The target is a HicA family toxin from Dehalococcoidia, the toxin half of a type II toxin-antitoxin system.

Target sequence: MTDERLIRKFLNDKTHITIDDCDRILASCGYYLKKSSGSHRGYHHKGFQPITIVQSKKTKYVKIPYVNRIIKNLRLEE
Starting binder, an 83-residue minibinder: GYRTYRFKKDGIWVKIRVEEDDDGNAEVSIRSNNEEIRNNFDMLDQVADAAAVVLDDDDDDDGDDEDEVKFIYEDYVDALQED

Every structure here is a computed model, and whether a substitution helps or hurts binding is likewise a computational prediction that no experiment has confirmed.

The site on the target combines a strand region (Y32 to H44, and I51 to V54), a helix carrying I64, P65, Y66, R69 and N73, and loops containing K46, Q49, P50, K57, K58 and K63. Much of it is basic, and the starting binder meets it with many acidic residues. Binder helix 2 runs past target Q49, P50, R69 and the K63–Y66 corner. Binder helix 3 crosses the strands, with F71 lying over a patch from K35 to G42 and Y76 resting on Q49 and P50. Acids in the loop after helix 2 face target lysines K58 and K63.

The first candidate is E74→M, in helix 3 of the binder. It is predicted to bind more weakly than the starting design, which remains the current lead. E74 forms a salt bridge with target K35; M74 makes only marginal contact with that lysine, and binder E82 also loses its contact with K34. Methionine has no charge to offer a lysine, which probably explains the drop.

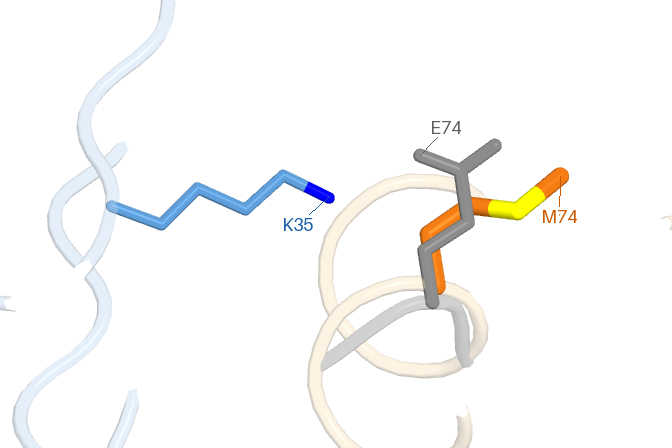
E74→M beside target K35, with the old side chain in gray, the new one in orange and the target in blue. Here and below, any dashes link polar atoms that lie close in one sampled model; the text follows the consensus of the predictions, so the two can differ.

Next comes E68→S, near the start of helix 3. Predicted binding is improved, and this candidate becomes the current lead. E68 lies against target H40, whereas S68 hydrogen-bonds to it. The backbone hydrogen bond from binder D45 to target R69 disappears, so the gain comes despite a loss elsewhere. A small polar side chain may simply suit H40 better than a longer, charged one.

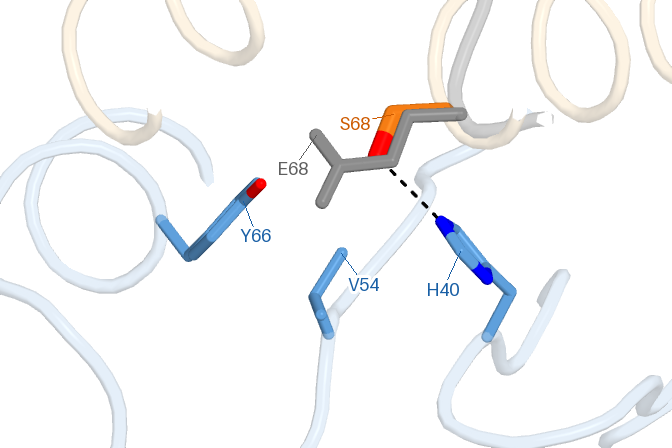
E68→S with target residues H40, V54 and Y66.

The third candidate returns to position 74 with E74→Y. It is expected to be a weaker binder, so the E68→S design stays in the lead. The salt bridge to target K35 is lost here too, and Y74 has only slight contact with the lysine. Tyrosine brings an aromatic ring and a hydroxyl but no negative charge, and charge is the likeliest thing missing.

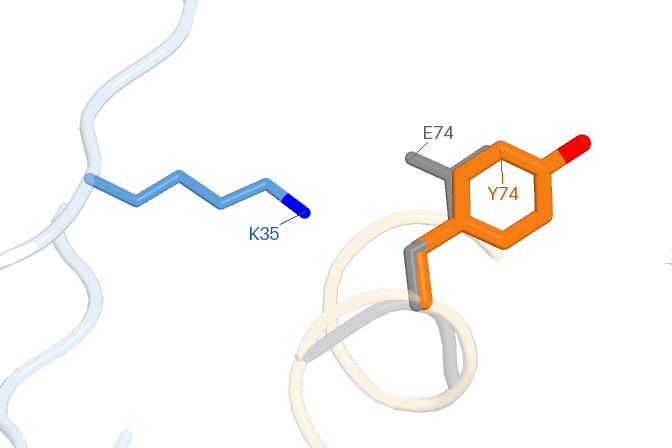
E74→Y with target residue K35.

Q46→V changes a residue in the middle of helix 2. It is predicted to destabilize the complex by a large margin and is not carried forward. The side chain of Q46 hydrogen-bonds to the target backbone at P50 and T52 while resting on R69. V46 keeps only the R69 contact. Binder V53 also loses Y66, Y76 loses its hydrogen bond to the P50 backbone, and binder K9 comes near K35, like charge facing like. Valine cannot make the side-chain hydrogen bonds that glutamine does, a plausible main cause.

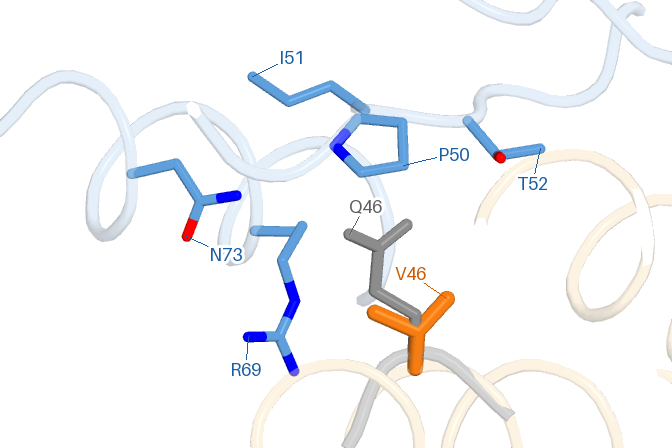
Q46→V with target residues P50, I51, T52, R69 and N73.

N40→S + D42→L alters the loop before helix 2 and the start of that helix. Predicted affinity decreases, and the current lead is unchanged. N40 hydrogen-bonds to target Q49, but S40 hardly reaches it. D42 touches Q49, pairs with R69 and hydrogen-bonds to N73; L42 keeps only the Q49 contact. Binder D45 takes up a salt bridge with R69 but gives up one with K72. Losing polar and charged partners is a reasonable explanation, though the pair cannot show which substitution matters more.

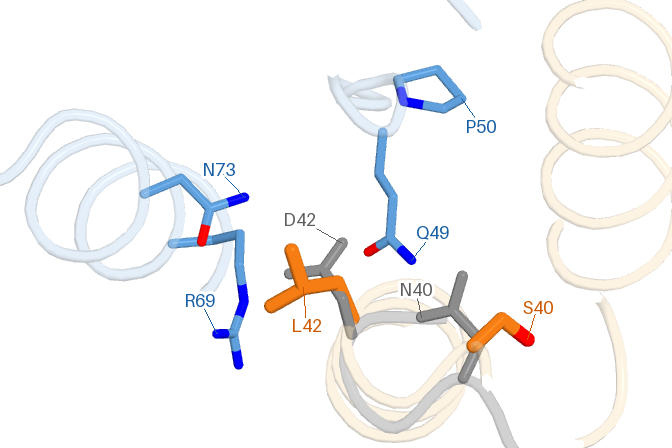
N40→S + D42→L with target residues Q49, P50, R69 and N73.

D75→H + D83→Q touches helix 3 and the loop at the binder's end. This candidate is predicted to bind much more weakly, and the lead stands. D75 contacts and hydrogen-bonds to target H44. H75 instead meets G42, Y43 and P50, with hydrogen bonds to the Y43 backbone and to T52. Meanwhile position 83 loses its backbone hydrogen bond to K46, and Y76 loses both its contact with Q49 and its hydrogen bond to the P50 backbone. Two acids vanish from a basic neighborhood, which may contribute, but their separate effects cannot be told apart here.

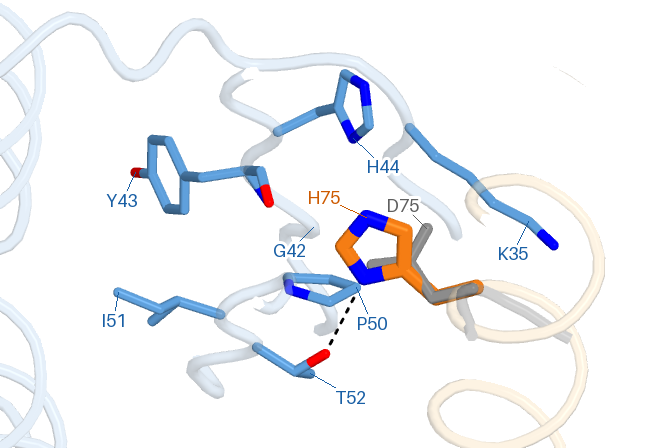
D75→H with target residues K35, G42, Y43, H44, P50, I51 and T52.

F71→R replaces the large aromatic residue at the center of helix 3's contact with the strands. It is expected to be a weaker binder and is set aside. F71 covers K35, S36, S37, H40, R41, G42 and T52. R71 retains contact with H40 and gains a hydrogen bond to S37, but brings its positive charge close to K35. Giving up broad nonpolar contact and adding like-charge repulsion both plausibly count against it.

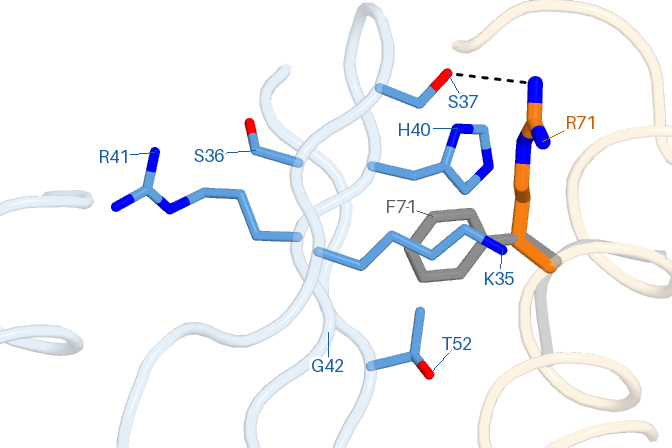
F71→R with target residues K35, S36, S37, H40, R41, G42 and T52.

D42→T + S68→N pairs a helix 2 substitution with one in helix 3. Predicted binding is reduced, and S68 and D42 both stay in the lead. T42 still touches target Q49 but drops the salt bridge with R69 and the hydrogen bond to N73. N68 keeps the hydrogen bond to H40 and adds contact with it. D45 again picks up R69 and lets go of K72. The visible losses sit at position 42, where threonine lacks aspartate's charge, but the two effects are not isolated.

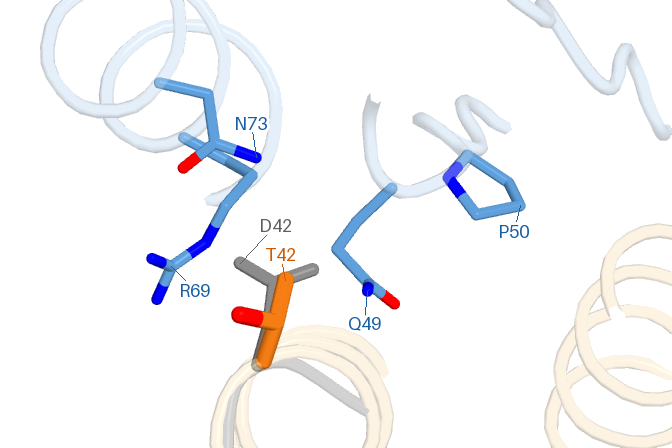
D42→T with target residues Q49, P50, R69 and N73.

Y76→H is a single substitution in helix 3. It is predicted to destabilize the complex strongly, and the lead does not change. Y76 rests on target Q49 and P50 and hydrogen-bonds to the P50 backbone. For H76 the model gives no reliable placement, so there are no new contacts to compare. Histidine is aromatic but smaller and more polar than tyrosine, which may suit this spot poorly.

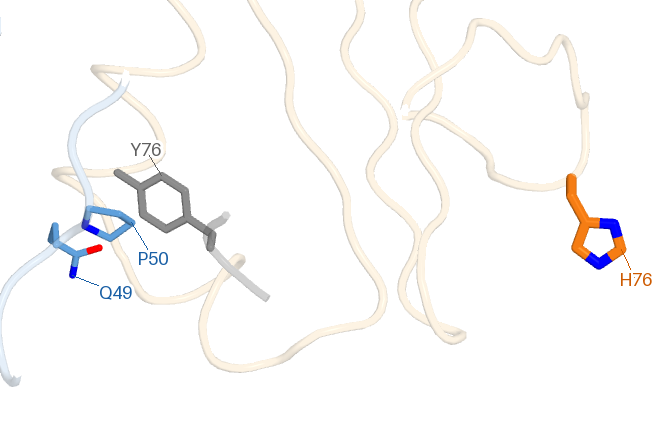
Y76→H, laid onto the earlier design's pose, with target residues Q49 and P50.

Y76→S + D83→W changes the same helix 3 position along with the terminal loop. Predicted affinity decreases sharply, and the candidate is dropped. Once more the complex is not placed reliably, so the fate of Y76's contacts and of D83's backbone hydrogen bond to K46 cannot be read. Serine is far too small to replace a tyrosine ring, a likely contributor, though D83→W may also play a part.

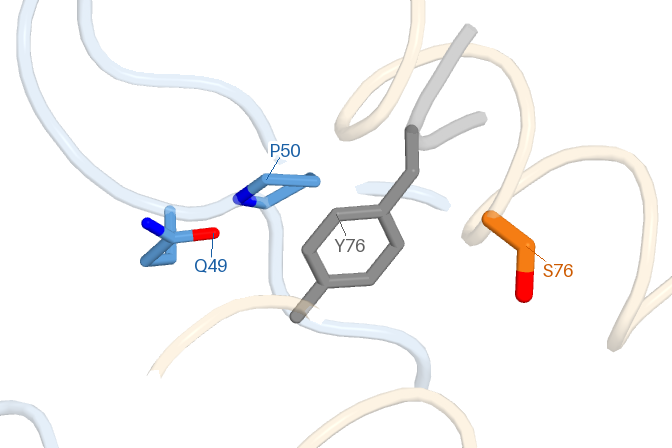
Y76→S, laid onto the earlier design's pose, with target residues Q49 and P50.

D60→E lengthens an acid in the loop after helix 2. Predicted binding is essentially unchanged, and the lead is kept as it is. D60 has only a glancing contact with target K58, while E60 hydrogen-bonds to S56. The charge is the same, and the new hydrogen bond brings no clear predicted benefit.

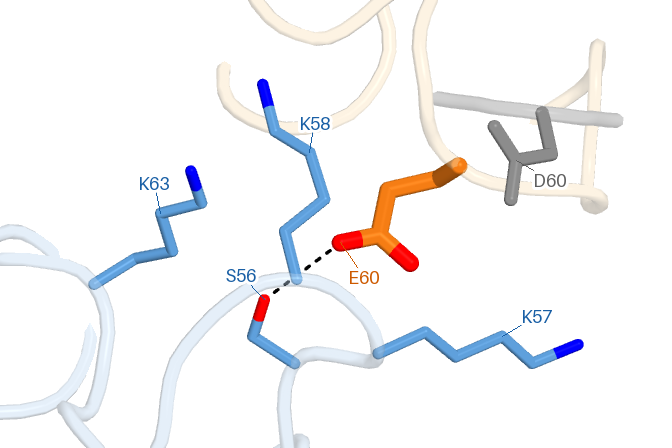
D60→E with target residues S56, K57, K58 and K63.

W13→R + Y76→F combines a strand 2 residue with the helix 3 aromatic. This candidate is predicted to bind more tightly and becomes the current lead, carrying both substitutions along with S68. Position 13 has no steady target contact before or after. F76 stays against Q49 and P50 but gives up tyrosine's hydrogen bond to the P50 backbone. Keeping a large, less polar ring there may help, but the pair leaves open how much either substitution contributes.

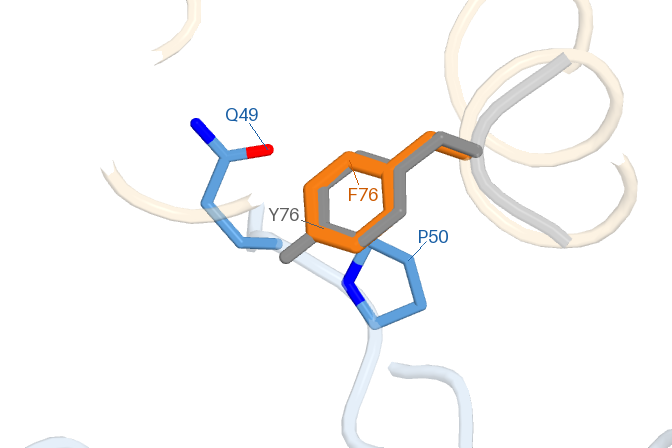
Y76→F with target residues Q49 and P50.

D75→H is now tried alone. It is expected to be a weaker binder, and D75 stays. H75 gains contacts with K35, G42 and Y43 and hydrogen bonds to the Y43 backbone and T52, but loses the hydrogen bond to H44. Elsewhere, D42 loses its hydrogen bond to N73 and F76 its contact with Q49. More contacts do not mean tighter predicted binding here; the missing negative charge near K35 is one possible reason.

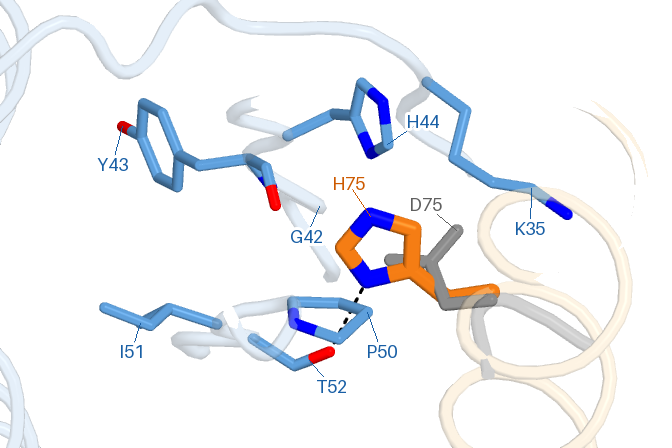
D75→H on the newer lead, with target residues K35, G42, Y43, H44, P50, I51 and T52.

D56→E sits at the end of helix 2. Predicted binding is about the same, and the lead is retained. D56 has no steady contact, and E56 only grazes target P65. Contact with K58 passes from binder D59 to D60. An acid replaces an acid at the edge of the interface, so a small effect is unsurprising.

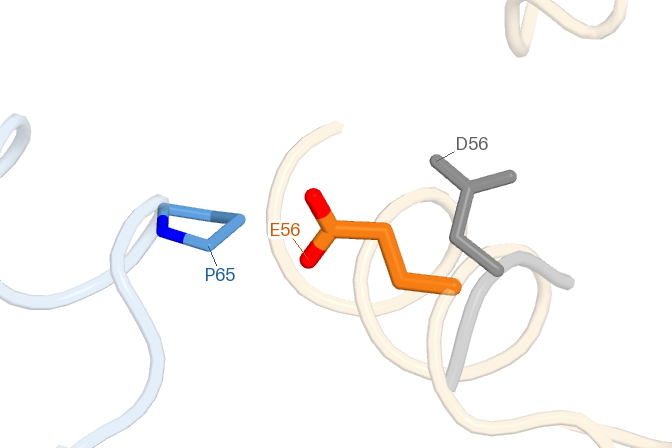
D56→E with target residue P65.

D42→Y + D78→L removes one acid from helix 2 and another from helix 3. It is predicted to bind more weakly and is not adopted. Y42 only skims Q49, losing R69 and N73. L78, like D78 before it, has only slight contact with the target. N40, Q46 and D57 lose polar or charged contacts with Q49, the P50 backbone and K63, while M43 and D45 gain some around Q49 and P50. Loss of acidic character near basic residues fits the result, without separating the two substitutions.

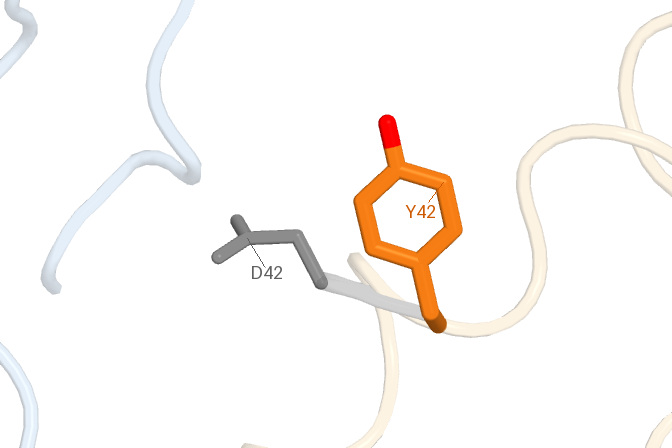
D42→Y, with the old binder laid onto the new pose; no target residue is close enough to be drawn.

V53→I adds one carbon to a helix 2 side chain. Predicted affinity decreases, and V53 remains. Both residues touch target K63, P65 and Y66, and S68 even gains contact with H40, so the contact list does not explain the result. The extra bulk may fit poorly.

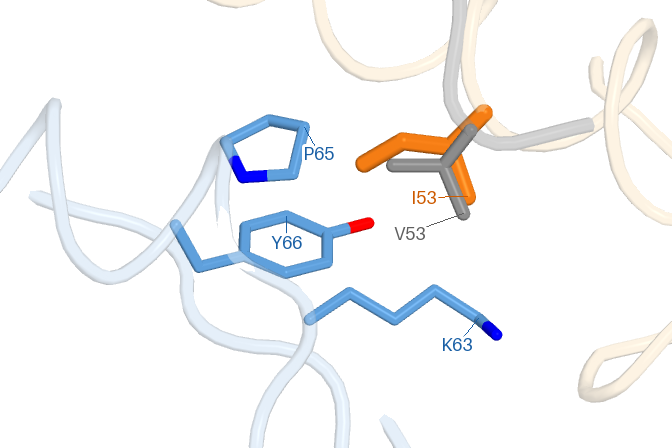
V53→I with target residues K63, P65 and Y66.

V53→A trims the same position instead. It is predicted to stabilize the complex and becomes the current lead. A53 keeps K63 and Y66 and gains a hydrogen bond from its own backbone to K63, while neighboring A52 takes over contact with P65. D49 now also lies against R69, though D42 loses its salt bridge with that residue. A smaller side chain may let the helix sit better here.

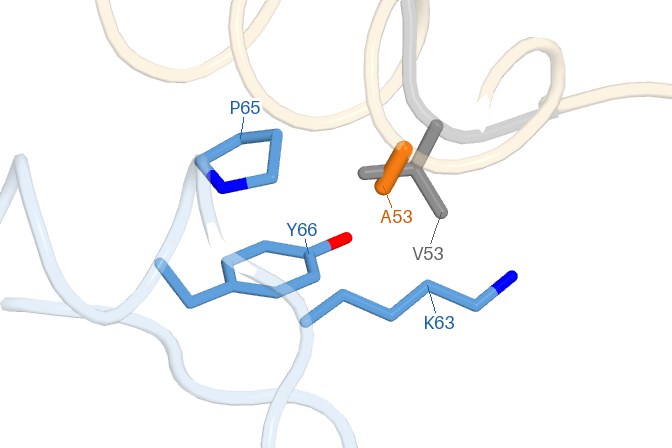
V53→A with target residues K63, P65 and Y66.

D67→E lengthens an acid near the start of helix 3. Predicted binding is unchanged, and D67 is kept. D67 has slight contact with target H40, and E67 rests against it more fully. The added contact brings no evident gain, perhaps because the charge is the same.

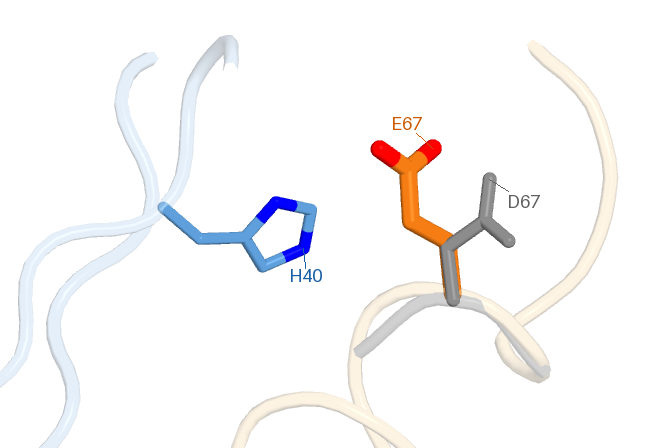
D67→E with target residue H40.

The overall best is therefore the V53→A design, which carries E68→S, W13→R, Y76→F and V53→A. It is predicted to bind far more tightly than the starting binder.

Final design: GYRTYRFKKDGIRVKIRVEEDDDGNAEVSIRSNNEEIRNNFDMLDQVADAAAAVLDDDDDDDGDDEDSVKFIYEDFVDALQED

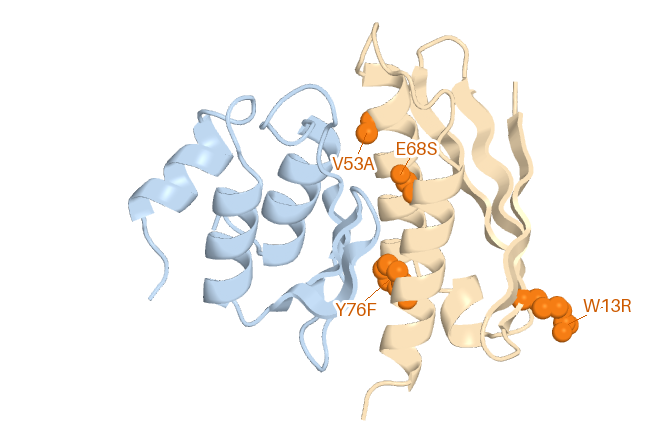
The whole final complex, with the target in pale blue, the binder in pale orange and the substituted side chains as orange spheres.

What this target wants, as far as the predictions go, is a nonpolar core framed by well-placed polar and acidic groups. At the core, position 71 favors a large aromatic residue spread over K35 to G42 and T52; arginine there is disfavored. Position 76 favors a large ring against Q49 and P50. Phenylalanine appears in the best design, though it arrived with W13→R, while histidine alone and serine alongside D83→W both do badly.

Position 46 needs a side chain that can hydrogen-bond to the backbone of P50 and T52, as glutamine does. Position 53, beside K63 and Y66, favors small over bulky: alanine beats valine, and isoleucine falls behind it. Position 68, facing H40, favors serine over glutamate; asparagine was tried only together with a change at 42, so its own merit is unknown.

Acids suit the basic surroundings. Both neutral replacements for E74 are predicted to cost binding, and so is histidine at 75. D42 looks worth keeping, since every candidate that replaces it fares worse, but each also carries a second substitution, and the best design keeps D42 without its salt bridge to R69. Swapping aspartate for glutamate at 56, 60 or 67 changes little. The predictions therefore advise against removing negative charge near K35, adding positive charge there, or adding bulk at position 53, and they caution that a longer list of contacts does not by itself mean a better binder.